Scientist: The binder covers a patch of Darcynin 1, from Alphaproteobacteria, made of helical segments, neighbouring loops and a few strand residues.

The target is: MKMTIFLLLNATPGWLRISRAERSRIAAAALEPFTRNGLSLRHFDAEAFHADCSDVAMIEAETPEAYYFAIEQLRDTALITEGYFTVTQIIPSYENGFRAYEAANAV

The starting 93-residue minibinder is: GFTEEDLEMIRRISELSPGIGDHIKRKGREWRNASPEERKALYAEDKERFAELAEKLKIKLERAGDLSPELRELMELLVAEYERIVAMIERES

Predicted structure:
Amino acid sequence: MKMTIFLLLNATPGWLRISRAERSRIAAAALEPFTRNGLSLRHFDAEAFHADCSDVAMIEAETPEAYYFAIEQLRDTALITEGYFTVTQIIPSYENGFRAYEAANAV
Amino acid sequence: GFTEEDLEMIRRISELSPGIGDHIKRKGREWRNASPEERKALYAEDKERFAELAEKLKIKLERAGDLSPELRELMELLVAEYERIVAMIERES
Repeated sequence: MKMTIFLLLNATPGWLRISRAERSRIAAAALEPFTRNGLSLRHFDAEAFHADCSDVAMIEAETPEAYYFAIEQLRDTALITEGYFTVTQIIPSYENGFRAYEAANAV
Repeated sequence: GFTEEDLEMIRRISELSPGIGDHIKRKGREWRNASPEERKALYAEDKERFAELAEKLKIKLERAGDLSPELRELMELLVAEYERIVAMIERES
């Protein structure tokens, strides 16, 4: 069963002040760890809808280890080391996990 | 505390962005219910947070190429109310 991880991030004003070209370059570098480790990632804009979260990443991982390696690599990117974003929450989950639990215990 | 104009702006914000509307209402209750010493600490922290939120949205509004009229209106409302909150905290601190 795949794990789904919701990564809640908050952009700083500094991120918004750099050029579009610079943001694109840094964002591409921040996504590379997920591609390298075989993870899918979907991005959602939340800043107009949540005071403490500007961005949500929905990550699907086949193993916890692949996720862990990707996160360690993300932490080493300019997106994090230059203070452009902070990770405010990490919410690991299983899609419809209770339903799977019920199916396993129906006997 | 919140003026009638703030309450009207918060109502409008809540219609367009319920999550942020709830956040602002919760902060208002926190400030009202806090002791003087607790409020002083909350005000110092919350002033910085609301000022940052306003700054981020102002930058986005200045750099935005294509925003829907609805999203632009919401962002402008948020900036206006966040700046009013900062000003209120400064007066009451």

Colleague: All structures and binding effects here are computed, not measured. Binder helix 3 lies against target P13, L16, R17 and E47, while helices 2 and 4 meet the target loop from A48 to A51.

Scientist: If G to A at position 19 and H to K at position 23 were the binder's only changes, would binding remain the same?

Colleague: No, it is predicted to decrease. In helix 2, G19 grazes target F49 and H23 rests on target A51. The candidate cannot be placed reliably, so the cause is unclear. The starting design remains the current lead.

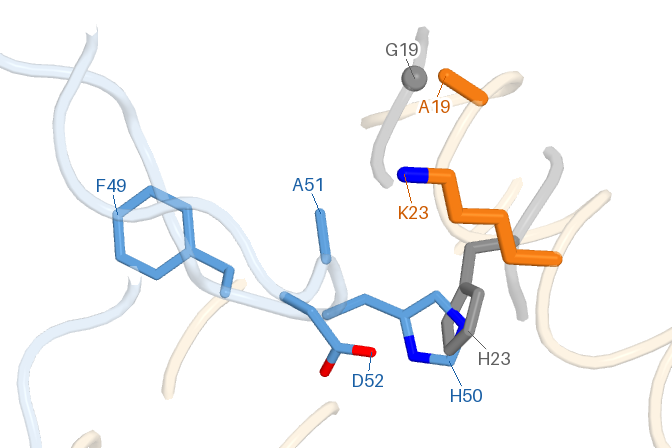
G to A at position 19 and H to K at position 23, with old side chains gray, new ones orange, and target F49 through D52 blue. These views use one predicted model apiece and draw its polar contacts as dashes; the text counts only contacts that most of the models share.

Scientist: Should I expect L to I at position 53 with K to R at position 56 to keep, gain or lose binding?

Colleague: It likely loses a great deal. In helix 3, L53 touches target A51, while K56 hydrogen-bonds to target N10 and the A11 backbone and pairs with E47. Arginine may fit that network poorly, but no dependable pose emerges to check.

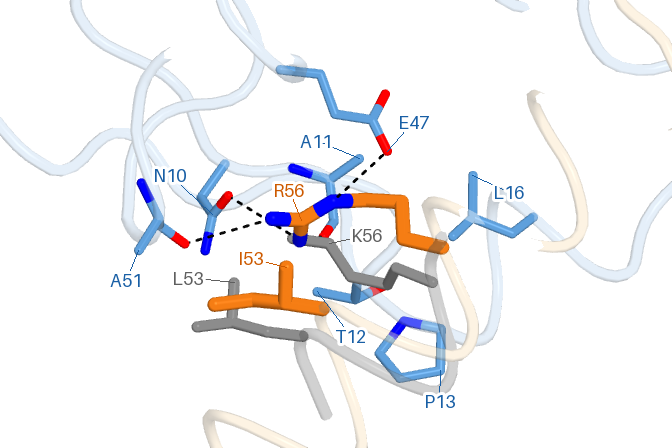
L to I at position 53 and K to R at position 56, near target N10, E47 and A51.

Scientist: Would L to K at position 53 plus R to E at position 63 help or hurt?

Colleague: Help greatly, by prediction. K53 hydrogen-bonds to the backbone of target A51. Further along helix 3, R63 sits near the like-charged target R23, whereas E63 forms salt bridges with target R20 and R23. Replacing repulsion with attraction plausibly helps, though either substitution could contribute. Binder K60 loses its bridge to target E47, but this becomes the current lead.

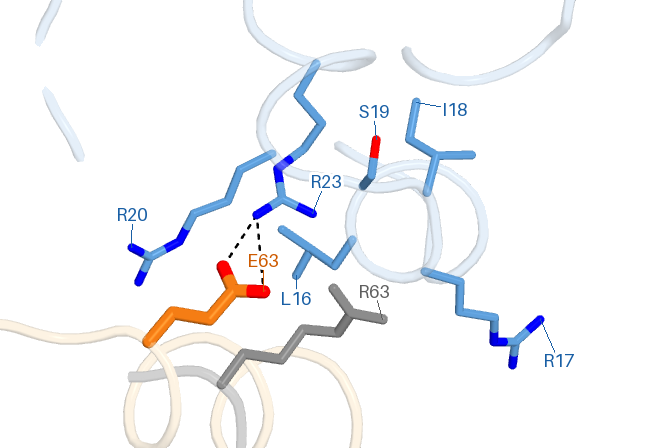
R to E at position 63, beside target R20 and R23.

Scientist: Does K to R at position 60 with L to D at position 78 make the association less stable?

Colleague: Yes, far less stable in the prediction, with no trustworthy pose. In the current lead, K60 touches target L16, and L78 in helix 4 covers target A48. A carboxylate probably suits that nonpolar contact badly.

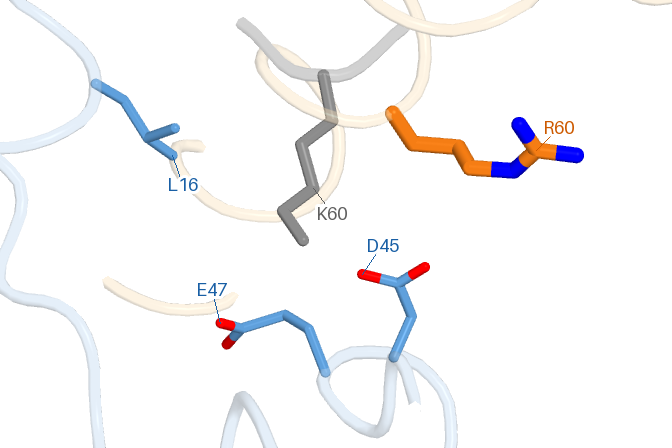
K to R at position 60, overlaid on the earlier pose near target L16, D45 and E47.

Scientist: What happens to binding with K to Y at position 56 and K to R at position 60?

Colleague: It likely goes down. R60 bridges target D45 and E47, but Y56 gives up lysine's hydrogen bonds to target N10 and A11 and trades its E47 salt bridge for a hydrogen bond. Binder E63 also loses its bridge to target R20.

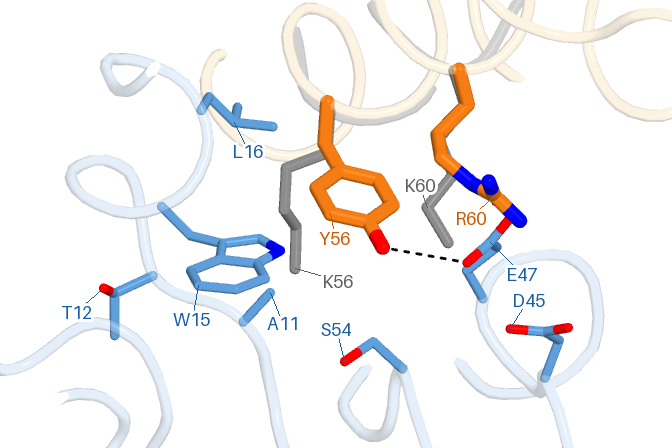
K to Y at position 56 and K to R at position 60, with target A11, L16, D45 and E47.

Scientist: Does K to R at position 60 with Y to F at position 82 strengthen or weaken the complex?

Colleague: It strengthens the modelled complex. R60 keeps the contact with target L16 and adds a salt bridge to E47. Binder K53 also pairs with E47, releasing its hydrogen bond to target A51. More positive charge around that glutamate may explain the gain. Position 82 in helix 4 has no lasting target contact either way, though an indirect effect is possible. Both substitutions join the current lead.

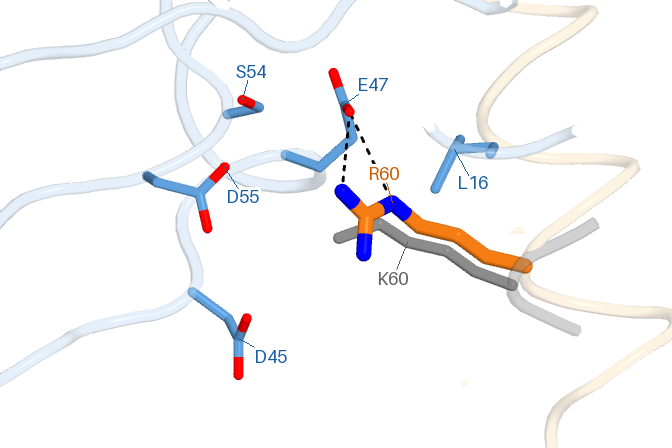
K to R at position 60, near target L16 and E47.

Scientist: With only R to K at position 49 and K to Y at position 56 added, would binding stay the same?

Colleague: Yes, it is expected to stay about level. In helix 3, K49 loses arginine's salt bridge to target D52, and Y56 again drops the bonds to target N10 and A11. New packing of binder I59 against target P13 and R17 may compensate. Neither substitution is kept.

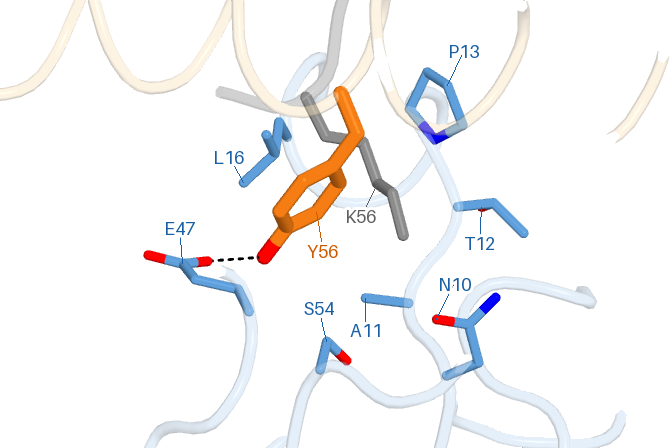
K to Y at position 56, among target N10, A11, P13 and E47.

Scientist: Is L to A at position 57 with R to Q at position 60 expected to keep, gain or lose binding?

Colleague: It likely loses heavily, and its placement is uncertain. Both original helix 3 residues lie against target E47. Alanine offers less packing surface, and neutral glutamine cannot replace the salt bridge.

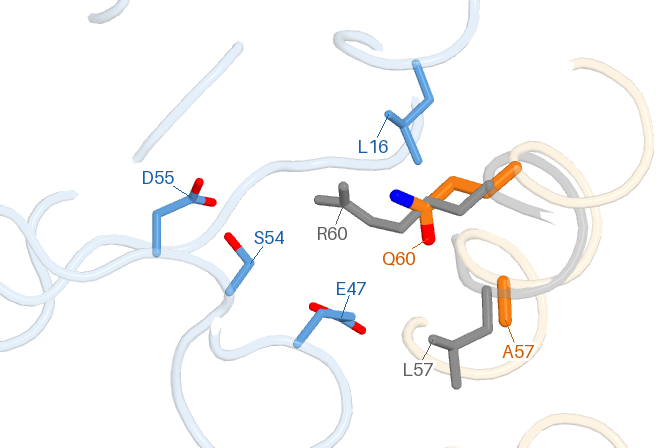
L to A at position 57 and R to Q at position 60, beside target L16 and E47.

Scientist: Would H to K at position 23 with L to D at position 78 help or hurt?

Colleague: Hurt badly, the prediction says. K23 gains a salt bridge to target D52, but D78 scarcely reaches target A48, and binder I20 loses A48 too. Uncovering that alanine may outweigh the new charge pair.

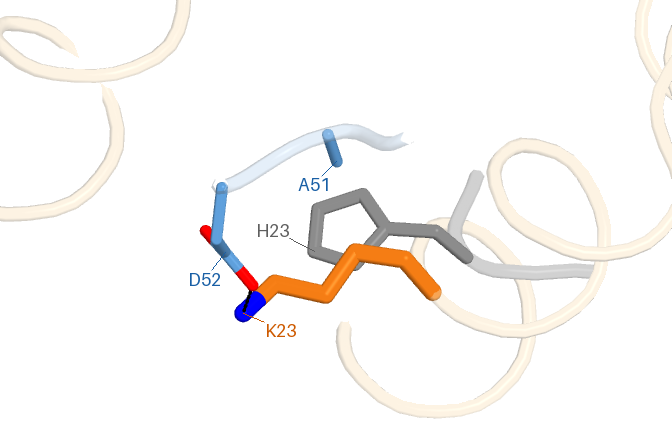
H to K at position 23, beside target A51 and D52.

Scientist: Does G to A at position 19 with K to Y at position 56 destabilize the association?

Colleague: Yes, its computed stability falls sharply. A19, like glycine, only brushes target F49. Y56 loses lysine's polar network apart from a hydrogen bond to target E47, while binder K53 loses its E47 bridge and I20 leaves target A48. Similar losses are tolerated in the candidate with K49, so they don't fully explain this drop.

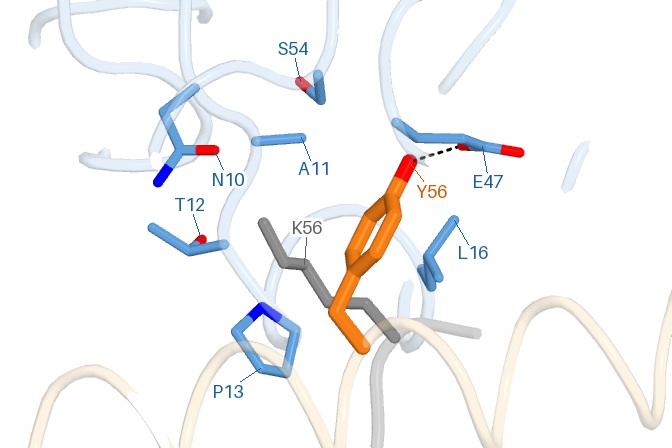
K to Y at position 56, with target N10, A11, L16 and E47.

Scientist: What happens with R to Q at position 49 and K to E at position 53?

Colleague: Binding likely drops steeply, with no reliable pose. The charges pairing with target D52 and E47 disappear, and E53 would presumably repel E47.

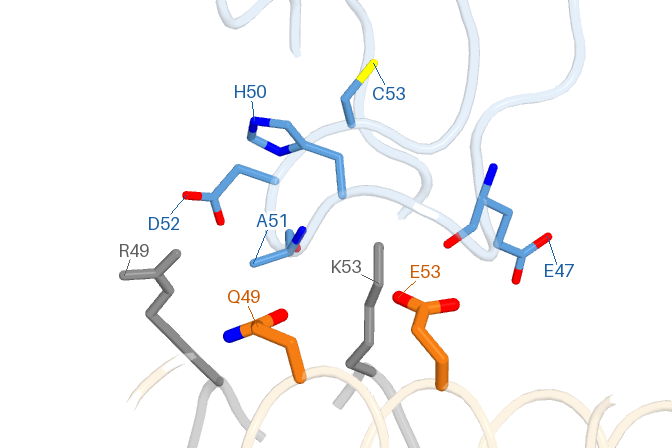
R to Q at position 49 and K to E at position 53, near target E47 and D52.

Scientist: Does K to M at position 53 with I to W at position 59 strengthen or weaken the complex?

Colleague: It is predicted to weaken it greatly, leaving the pose unresolved. Methionine cannot reproduce lysine's salt bridge or its hydrogen bonds to the target backbone at E47, H50 and C53. Tryptophan may also crowd target L16, where I59 sits.

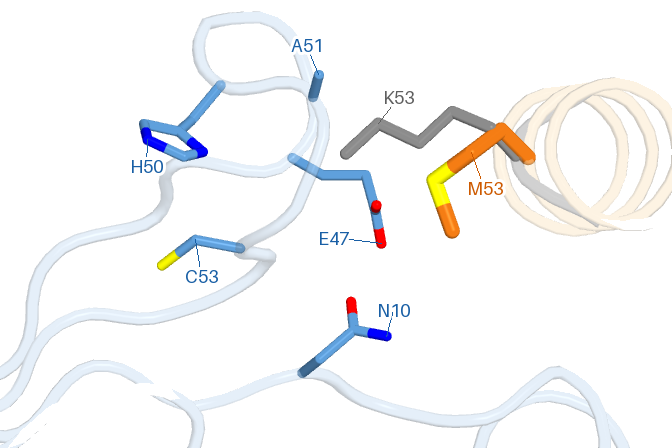
K to M at position 53, overlaid on the earlier pose near target E47, H50 and C53.

Scientist: If S to W at position 17 and E to W at position 55 were the only differences, would binding hold?

Colleague: No, predicted binding falls a long way, without a credible pose. S17, in a binder loop, hydrogen-bonds to the backbone of target A48, and E55 in helix 3 pairs with target R17. Bulky rings probably preserve neither interaction.

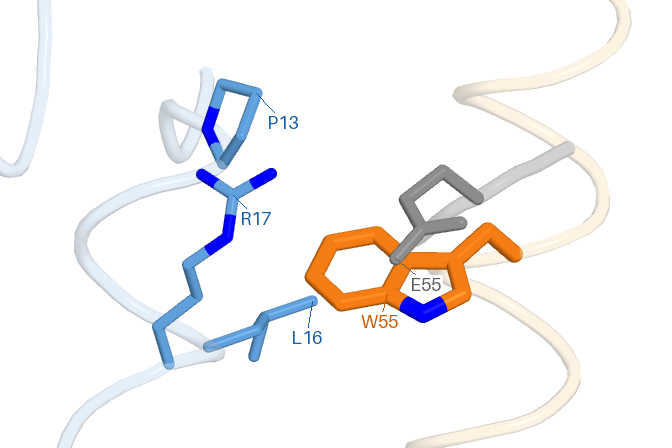
E to W at position 55, beside target P13, L16 and R17.

Scientist: Should H to F at position 23 with K to E at position 53 keep, gain or lose binding?

Colleague: A large loss is likely. The candidate has no settled placement, so whether F23 keeps histidine's contact with target A51 is unknown. Reversing the charge beside target E47 is again a suspect.

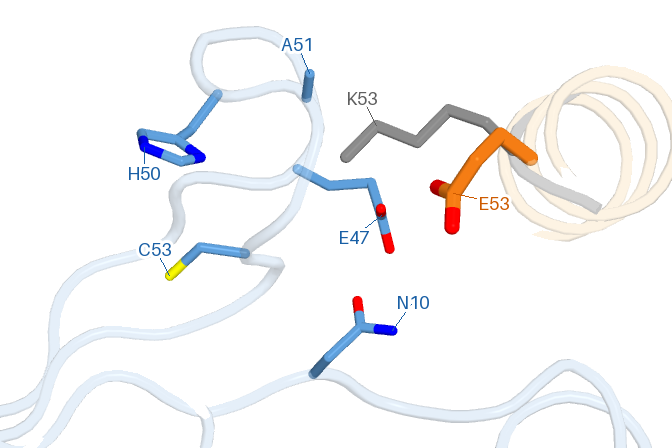
K to E at position 53, overlaid on the earlier pose near target E47 and A51.

Scientist: Would S to W at position 17 with E to Y at position 52 help or hurt?

Colleague: Hurt, as modelled, and the binder sits differently. W17 trades serine's hydrogen bond to target A48 for packing against F49. In helix 3, position 52 leaves target P13, with tyrosine bonding to target W15 and touching L16 and E47. The shift makes individual effects hard to separate.

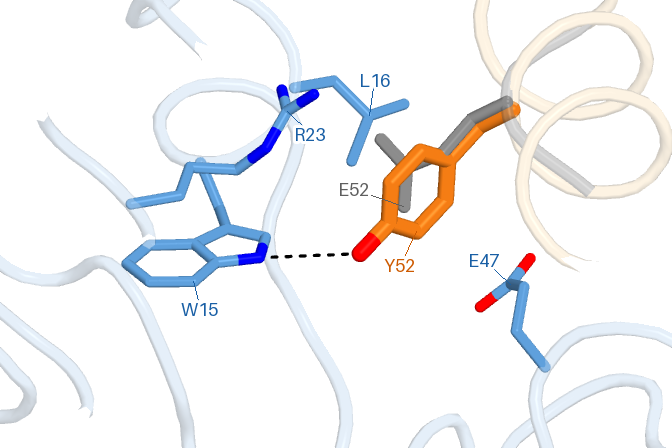
E to Y at position 52, with the old binder overlaid on the new pose near target W15, L16 and E47.

Scientist: Does K to E at position 25 with K to Q at position 53 make the association less stable?

Colleague: Yes, much less so by prediction, with no clear pose. K25 in helix 2 makes no persistent target contact, so suspicion falls on glutamine, which can hydrogen-bond but lacks the charge to pair with target E47.

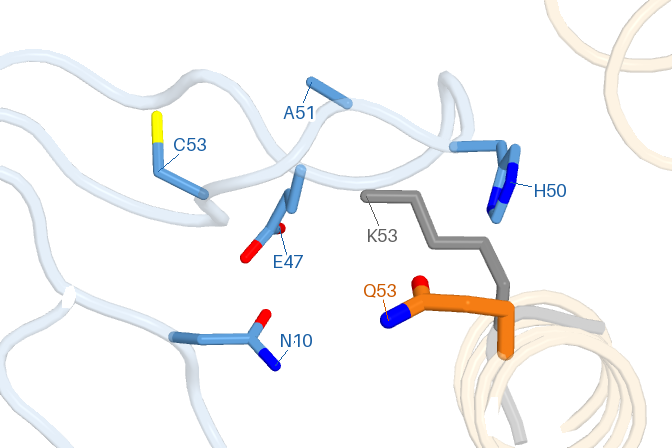
K to Q at position 53, near target E47, H50 and C53.

Scientist: What happens with E to F at both positions 55 and 63?

Colleague: Binding likely falls sharply. F55 touches target L16 and F63 touches target R20, but the salt bridges to target R17 and R23 vanish. Nonpolar packing seems a poor replacement on this basic patch.

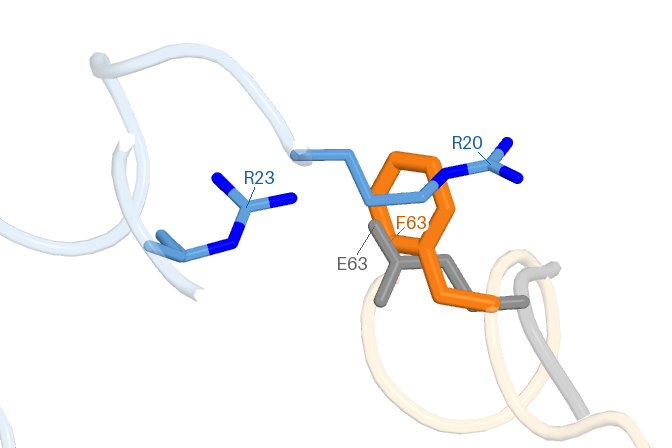
E to F at position 63, with the old binder overlaid on the new pose near target R20 and R23.

Scientist: Which design comes out best?

Colleague: The one carrying L to K at position 53, K to R at position 60, R to E at position 63 and Y to F at position 82. Its interface is confidently modelled, and its predicted binding far exceeds the starting design's.

Its sequence is: GFTEEDLEMIRRISELSPGIGDHIKRKGREWRNASPEERKALYAEDKERFAEKAEKLKIRLEEAGDLSPELRELMELLVAEFERIVAMIERES

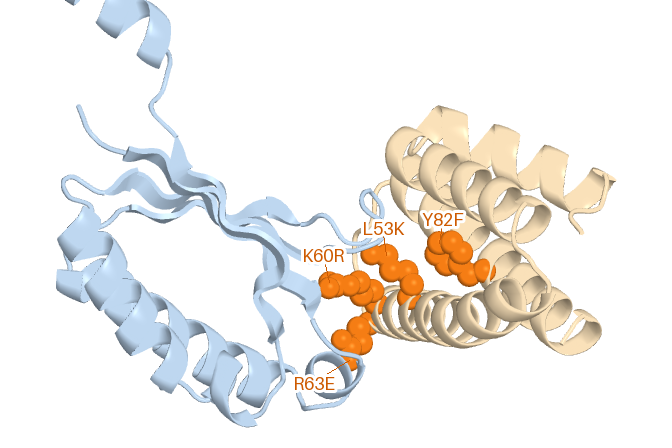
The final complex, with the target pale blue, the binder pale orange and substituted side chains as orange spheres.

Scientist: So what does this target want from a binder?

Colleague: The predictions favor long, positive side chains around target E47, supplied by binder K53, K56 and R60, with the lysines also bonding to the target backbone. They favor acidic residues at binder positions 55 and 63, facing target R17 and R23. Nonpolar binder I20, L74 and L78 cover the target's A48 and F49 patch, I59 meets target L16, and small, polar S17 bonds to the A48 backbone. Because substitutions come in pairs, single-position lessons are inferences. Still, the predictions argue against removing the positive charge at 53, putting aspartate at 78, or placing bulky aromatics at 17, 55 or 63.